The target is Cyclophilin TM1367-like domain-containing protein.

Target sequence: MAERKIRITAGSVSAEARLDGSKTAQAIWDALPLTAKAETWGDEIYFAVPVHLKEELPKDVVAMGDLGYWPPGSAFCVFFGPTPASQGEEIRPASPVNVFGRLIGDPKAFKKVRSGTAVRIEQFEPRGFGSAAGEPATRRGPSQ

Starting binder sequence: NEELSEGEFEEAKAQLRRLIKRLKVEVKRLLEQVKDKRKREGFNNLYKALERFRDVLNDPDISQLKFFKTVYRAKELQRGIQ

Folding the sequences together gives this model.
Amino acid sequence: MAERKIRITAGSVSAEARLDGSKTAQAIWDALPLTAKAETWGDEIYFAVPVHLKEELPKDVVAMGDLGYWPPGSAFCVFFGPTPASQGEEIRPASPVNVFGRLIGDPKAFKKVRSGTAVRIEQFEPRGFGSAAGEPATRRGPSQ
Amino acid sequence: NEELSEGEFEEAKAQLRRLIKRLKVEVKRLLEQVKDKRKREGFNNLYKALERFRDVLNDPDISQLKFFKTVYRAKELQRGIQ
């Protein structure tokens, strides 16, 4: 399977995630980069994205560090622990979500993200890949 | 395309408040009739969840996205009443 990575930055928190091969993952990937403001719901942050998708094998319960797409709100969700819908230690969305990826590293880092925090999501390119023609100049200022 | 107008949002909130009120009444009636311990505990937990949803709707700054989470969670709970 093609392995696509993204970087999620929410305030002081930055983490990479691996996307899966779902149609949901492809649609999210094609819409990057994205910015939004996080909202919180227990150990979940979520925000609307300009991607409108139907259910794709949706799940009632998800795993630690899963990325979910919530069709009713067109929302990108990051799960890092129980939600107000959870029983015990399960991680339960408000209603079924399309799981389309998973955080790399420690998902609990997202516990410090507060409602209103600016979020940026971007395609992750490993350093050291010299994309000759397509790589933008340094960010220190457009060198155009 | 999924955002409601201000008037539509106020009407949707009013509809959810009425649903929550009806569900709370129904749960109380069931608690008076049901003796099974496990079912009674489930109904008590449902009642507490409905009270939390009412509190969420009392937030004057509730976002439409959080409101929709509350709607869809309430629908999942309503489906669980048997």

All structures and binding outcomes here are computed, and none is measured.

The first design replaces Phe53 with Leu in the binder's second helix. One would expect this variant to bind the target more tightly than the starting sequence. Phe53 has no steady partner, whereas Leu53 rests against target Trp41. Other residues of the helix also engage: Val56 reaches target Trp41, Asn45 meets target Gln87, and Arg52 hydrogen-bonds to the backbone of target Ser86. Binder Leu65 loses touch with target Trp70. The smaller hydrophobic side chain may let the whole helix settle against the target. This design becomes the running best.

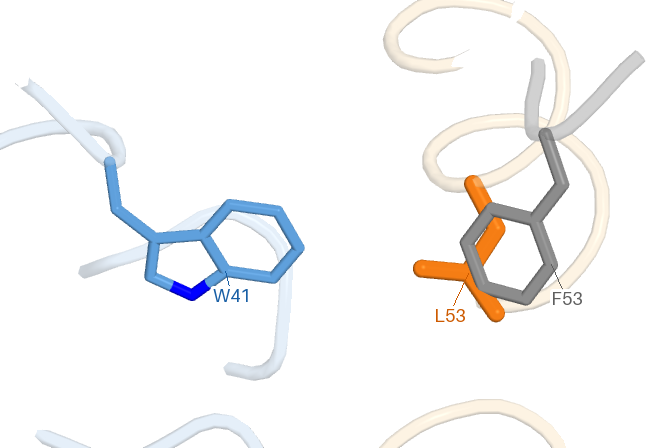
Phe53 to Leu beside target Trp41, with the old side chain in gray, the new one in orange and the target in blue. These views use one predicted model apiece and draw its polar contacts as dashes; the text follows the consensus of the predictions, so the two can differ.

The Val56 to Asn variant is built from the running best, one turn along the same helix, and is predicted to be the weaker binder. Valine lies against target Trp41, while asparagine finds no lasting contact. Binder Asn45 and Arg52 also let go of the target loop spanning Pro84 to Gln87, although binder Leu65 picks up target Trp70 and Ala75. A polar amide is probably a poorer partner for the indole ring than valine's methyl groups. Val56 stays.

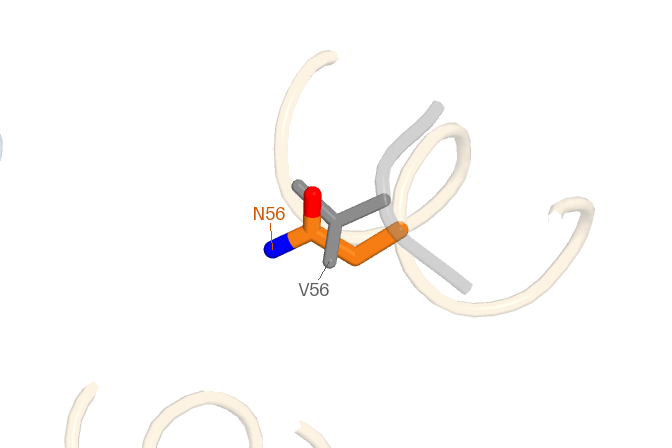
Val56 to Asn, with the old binder laid onto the new pose and no target residue near enough to draw.

Two replacements in the binder's third helix, Lys69 to Glu and Tyr72 to Arg, give a large predicted loss of affinity. Lys69 ordinarily lies among target Trp41, Tyr46, Trp70 and Ala94 and forms a salt bridge with target Glu44, while Tyr72 covers target Trp70, Pro72 and Ser95. The variant cannot be placed reliably on the target. Repulsion from Glu44 and the loss of an aromatic ring are both plausible causes, but their effects cannot be separated here. Neither replacement is kept.

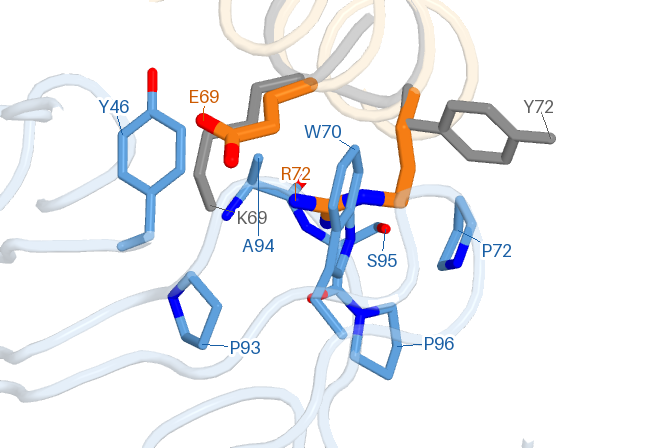
Lys69 to Glu and Tyr72 to Arg, laid onto the earlier pose near target Tyr46, Trp70, Pro72, Ala94 and Ser95.

Carrying Leu65 to Lys, early in the third helix, the binder is severely impaired in modelled binding relative to the running best. Leucine sits on a largely nonpolar patch of target Tyr46, Phe47, Ala48 and Gly73. Lysine holds no stable contact, and the binder adopts a different pose. The likely difficulty is the cost of taking a charged group out of water to cover this patch. Leu65 is retained.

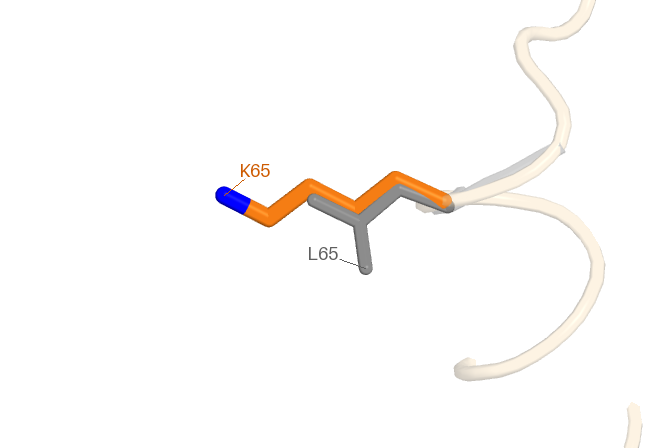
Leu65 to Lys, with the old binder superimposed on the new pose and no target residue within drawing range.

With Arg73 to His in place in the third helix, the binder roughly matches the running best in predicted binding. Arginine touches target Ala85 and Ala94 and hydrogen-bonds to the Ala85 backbone, but its positive charge lies near target Arg92. Histidine touches both alanines, bonds to the Ala94 backbone instead and avoids the pairing of like charges. The exchange appears to be about even, and Arg73 is carried forward.

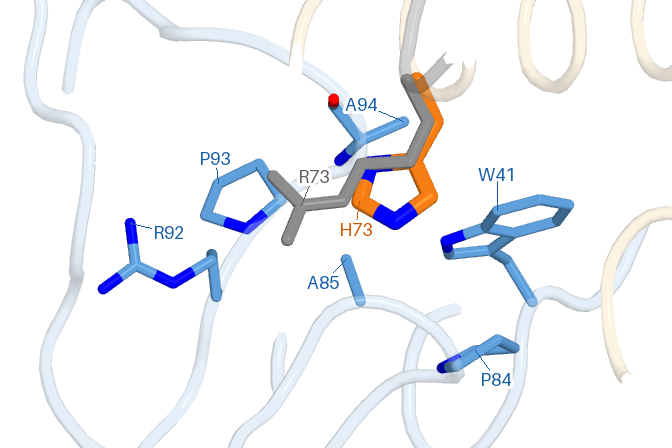
Arg73 to His among target Trp41, Pro84, Ala85, Arg92, Pro93 and Ala94.

With Arg73 to Lys, the design likely ranks far below the running best as a binder. Lysine keeps the hydrogen bond to target Ala85 and still places a positive charge near target Arg92. It gives up target Ala94, however, and binder Glu76 comes away from target Ser95. Loosening the hold on this loop while keeping the repulsion may explain why so conservative a replacement costs so much. It is dropped.

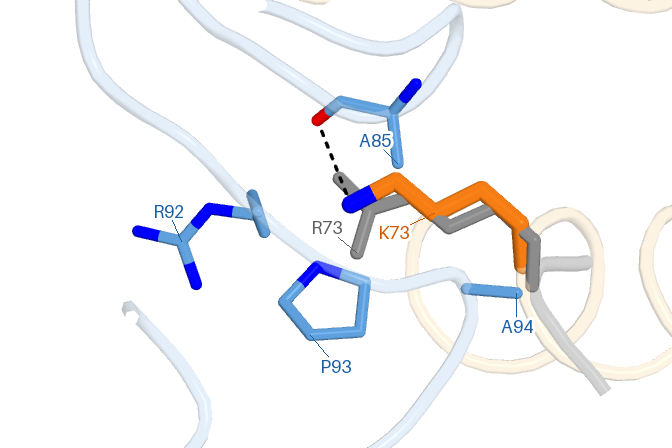
Arg73 to Lys beside target Ala85, Arg92, Pro93 and Ala94.

One would expect the Arg52 to Trp variant, altered in the second helix, to bind the target more weakly than the running best. Arginine hydrogen-bonds to the backbone of target Pro84 and Ser86, whereas tryptophan only leans on Pro84. Exposed carbonyl groups in a loop suit a flexible side chain with several hydrogen-bond donors, and the ring contact apparently does not make up for those bonds. Arg52 stays.

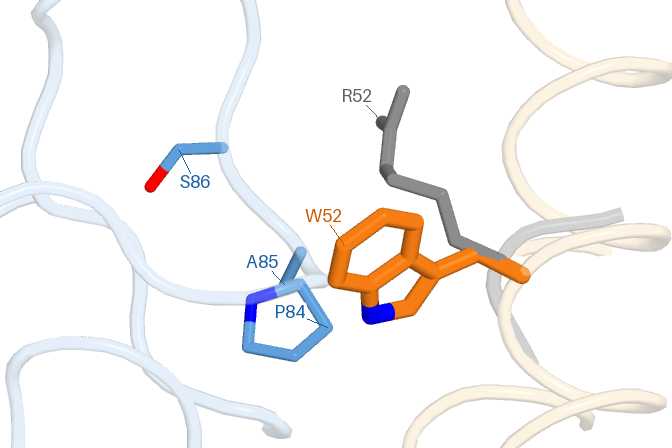
Arg52 to Trp next to target Pro84, Ala85 and Ser86.

The next design combines Leu19 to Lys in the first helix with Phe68 to Leu in the third. Built from the running best, it is computed to be the stronger binder. Position 19 has no steady target contact before or after, and Leu68 touches target Trp70 and Pro72 just as phenylalanine does. Elsewhere, binder Arg73 no longer sits close to target Arg92, and binder Arg52 loses its bond to target Ser86. These contacts do not clearly explain the gain, and neither replacement can be credited alone. Both enter the new running best.

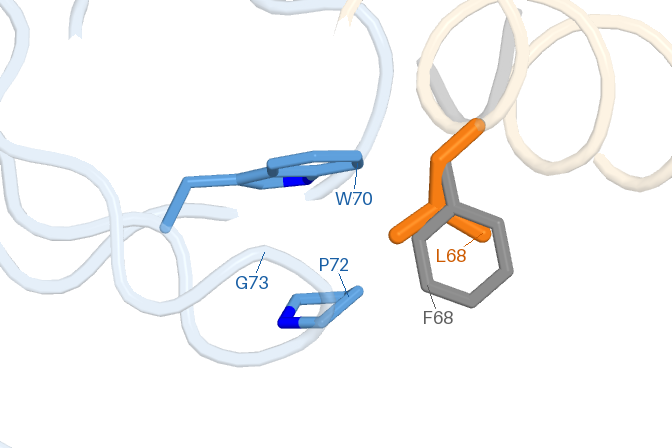
Phe68 to Leu beside target Trp70, Pro72 and Gly73.

Taking the same third-helix position from Leu68 to Tyr brings a predicted loss of affinity. Tyrosine keeps the contact with target Trp70 but loses the one with target Pro72. Its rigid, hydroxyl-bearing ring may fit this nonpolar spot less comfortably than leucine, though the change in contacts is modest evidence for that. Leu68 remains.

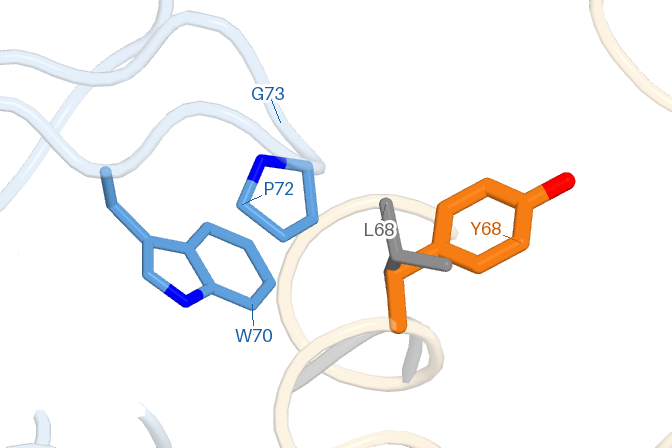
Leu68 to Tyr with target Trp70, Pro72 and Gly73.

Carrying Leu65 to Gln, the binder is essentially unchanged from the running best in predicted binding. Glutamine holds on to target Tyr46 but leaves target Phe47, Ala48 and Gly73. In possible compensation, binder Arg52 bonds to target Ser86 and binder Val56 reaches target Pro84, although binder Arg73 again approaches target Arg92. Set beside the lysine variant, this suggests that position 65 tolerates a neutral polar group much better than a positive charge. The running best keeps leucine.

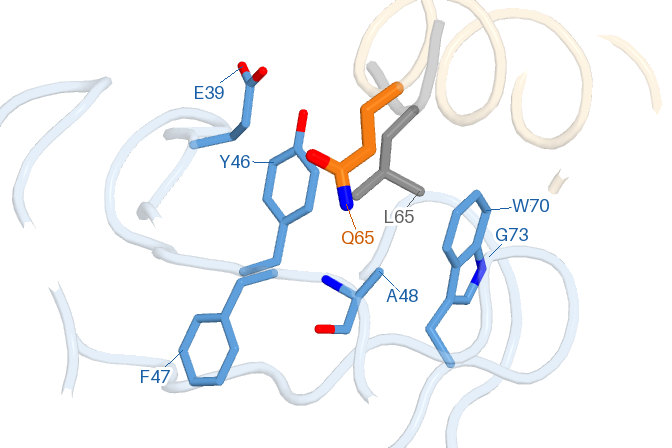
Leu65 to Gln among target Glu39, Tyr46, Phe47, Ala48, Trp70 and Gly73.

With Lys69 to Val in place, the binder is predicted to perform about as well as the running best. Valine keeps the contacts with target Trp41, Tyr46 and Trp70 while giving up target Ala94 and the salt bridge to target Glu44. Binder Lys66 and Thr70 come off Trp41, and the hydrogen bond to the backbone of target Pro84 passes from binder Arg52 to Arg73. The salt bridge thus seems dispensable when a hydrocarbon side chain still meets the aromatic cluster. Lys69 is retained.

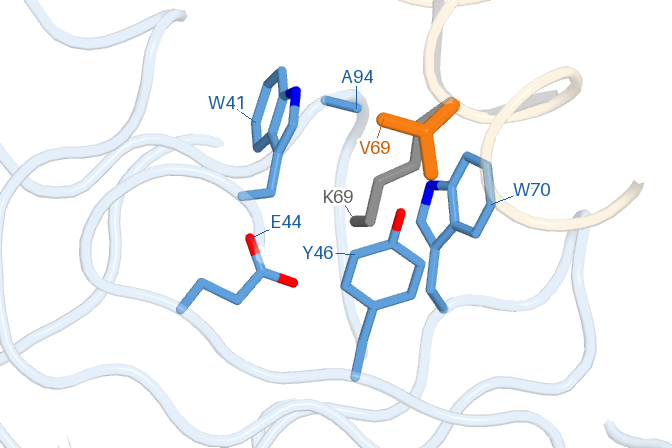
Lys69 to Val among target Trp41, Glu44, Tyr46, Trp70 and Ala94.

With Arg73 to Ala, the design is expected to rank far above the running best as a binder. Arginine here touches target Trp41, Ala85 and Ala94. Alanine keeps Trp41 and Ala94, and its own backbone now hydrogen-bonds to that of Ala94. On the second helix, Leu53 settles on target Trp41, and Arg52 gains contact with target Pro84 and a bond to target Ser86. Binder Leu65 and Thr70 lose target Phe47 and Trp41, respectively.

A methyl group probably lets the two main chains approach in a way that arginine, lysine and histidine do not. Histidine also bonds to Ala94 and avoids the like charge without any gain, which points to small size as the useful property. This design becomes the running best.

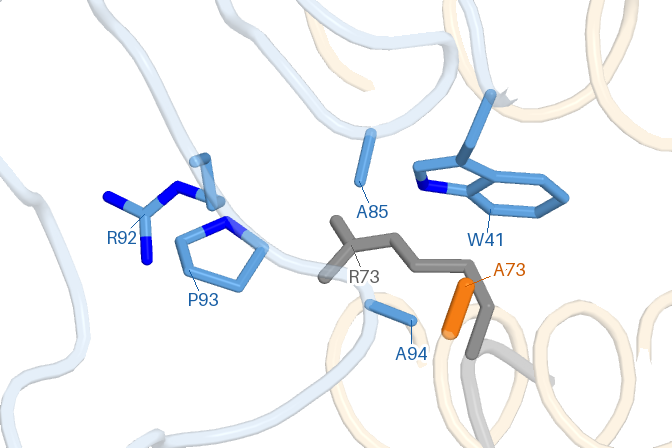
Arg73 to Ala near target Trp41, Ala85, Arg92, Pro93 and Ala94.

One would expect the Ala73 to Tyr variant to bind less tightly than the running best. Tyrosine touches more of the target, adding Pro84 and Ala85 and a hydrogen bond to the Pro84 backbone. Binder Leu65 and Thr70 also recover their lost contacts. However, the main-chain bond to target Ala94 disappears, along with the contacts that binder Arg52 and Leu53 gain with alanine. This supports the idea that a close approach matters more here than a large side-chain surface. Ala73 stays.

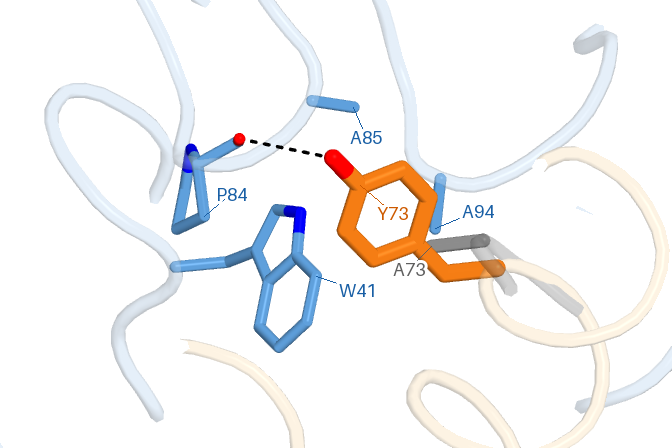
Ala73 to Tyr beside target Trp41, Pro84, Ala85 and Ala94.

The Gly42 to Thr variant, built on the second helix of the running best, is modelled as neither a stronger nor a weaker binder. Glycine only grazes target Gln87, and threonine has no persistent partner. The position seems too peripheral for this replacement to matter, and Gly42 is kept.

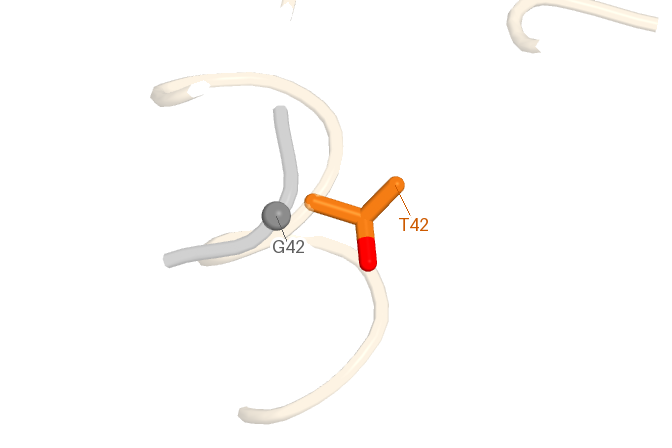
Gly42 to Thr, with no target residue close enough to be shown.

Changing Leu68 to Trp gives approximate parity with the running best in predicted affinity. Leucine rests on target Trp70, while the larger tryptophan merely brushes it, and binder Leu53 gains a contact with target Pro84. Since tryptophan is tolerated, bulk alone is unlikely to explain the result for tyrosine at this position. Leu68 is carried forward.

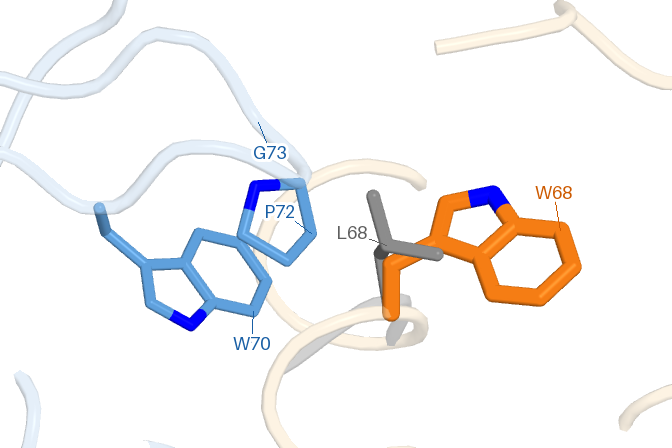
Leu68 to Trp near target Trp70, Pro72 and Gly73.

Carrying both Leu53 to Pro and Val56 to Leu in the second helix, the binder is greatly impaired in computed binding relative to the running best. Leu56 still touches target Trp41, as valine does, but Pro53 loses that ring. Binder Asn45 also parts from target Gln87, while binder Leu65 regains target Phe47. Proline lacks the backbone amide hydrogen that a helix uses for bonding and is the more obvious suspect, though neither replacement is tested alone. Both are dropped.

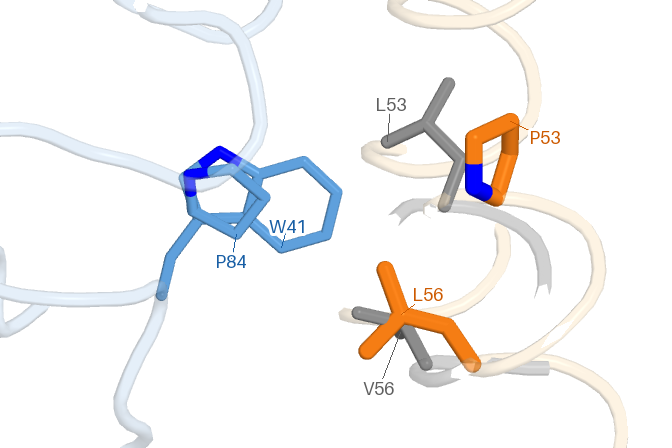
Leu53 to Pro and Val56 to Leu beside target Trp41 and Pro84.

With Lys69 to Leu in place, the binder is expected to roughly match the running best. Leucine preserves the contacts with target Trp41, Tyr46, Trp70 and Ala94 but cannot pair with target Glu44, and binder Leu65 slips off target Gly73. As with valine, the result suggests that nonpolar contact with the aromatic rings is sufficient at this position. Lys69 stays.

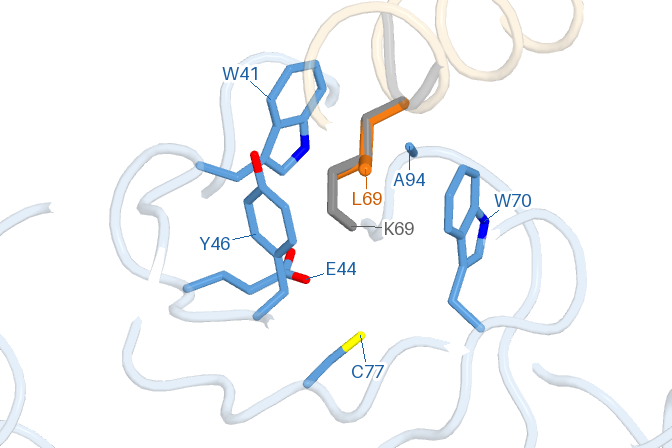
Lys69 to Leu among target Trp41, Glu44, Tyr46, Trp70, Cys77 and Ala94.

The best design overall carries Leu19 to Lys, Phe53 to Leu, Phe68 to Leu and Arg73 to Ala. It is predicted to bind far better than the starting sequence, and its interface is modelled with confidence.

Final binder sequence: NEELSEGEFEEAKAQLRRKIKRLKVEVKRLLEQVKDKRKREGFNNLYKALERLRDVLNDPDISQLKFLKTVYAAKELQRGIQ

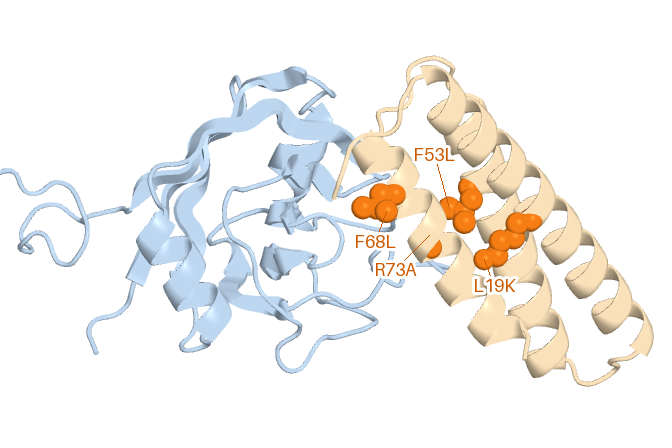
The whole final complex, with the target in pale blue, the binder in pale orange and the side chains that differ from the start as orange spheres.

The predictions favor a binder whose second and third helices cover target Trp41, Tyr46 and Trp70 and hold the neighboring loops. On the third helix, position 73 does best with alanine, which allows a main-chain hydrogen bond to target Ala94. The larger residues tried there rank lower, and lysine falls well below even arginine. Binder position 69 suits a side chain with hydrocarbon to lay against the aromatic cluster, and lysine, valine and leucine serve about equally. Position 65 accepts leucine or glutamine, and position 68 leucine or tryptophan. Binder Tyr72 spans target Trp70, Pro72 and Ser95, and binder Asn45, Ser63, Lys66 and Glu76 add further contacts, though none of these is varied on its own.

On the second helix, the predictions favor aliphatic side chains of moderate size, Leu53 and Val56, against target Trp41, with Arg52 donating hydrogen bonds to the backbone of target Pro84 and Ser86. In the binder they disfavor tryptophan at 52, phenylalanine at 53, asparagine at 56, lysine at 65 and tyrosine at 68, as well as Pro53 combined with Leu56 and Glu69 combined with Arg72.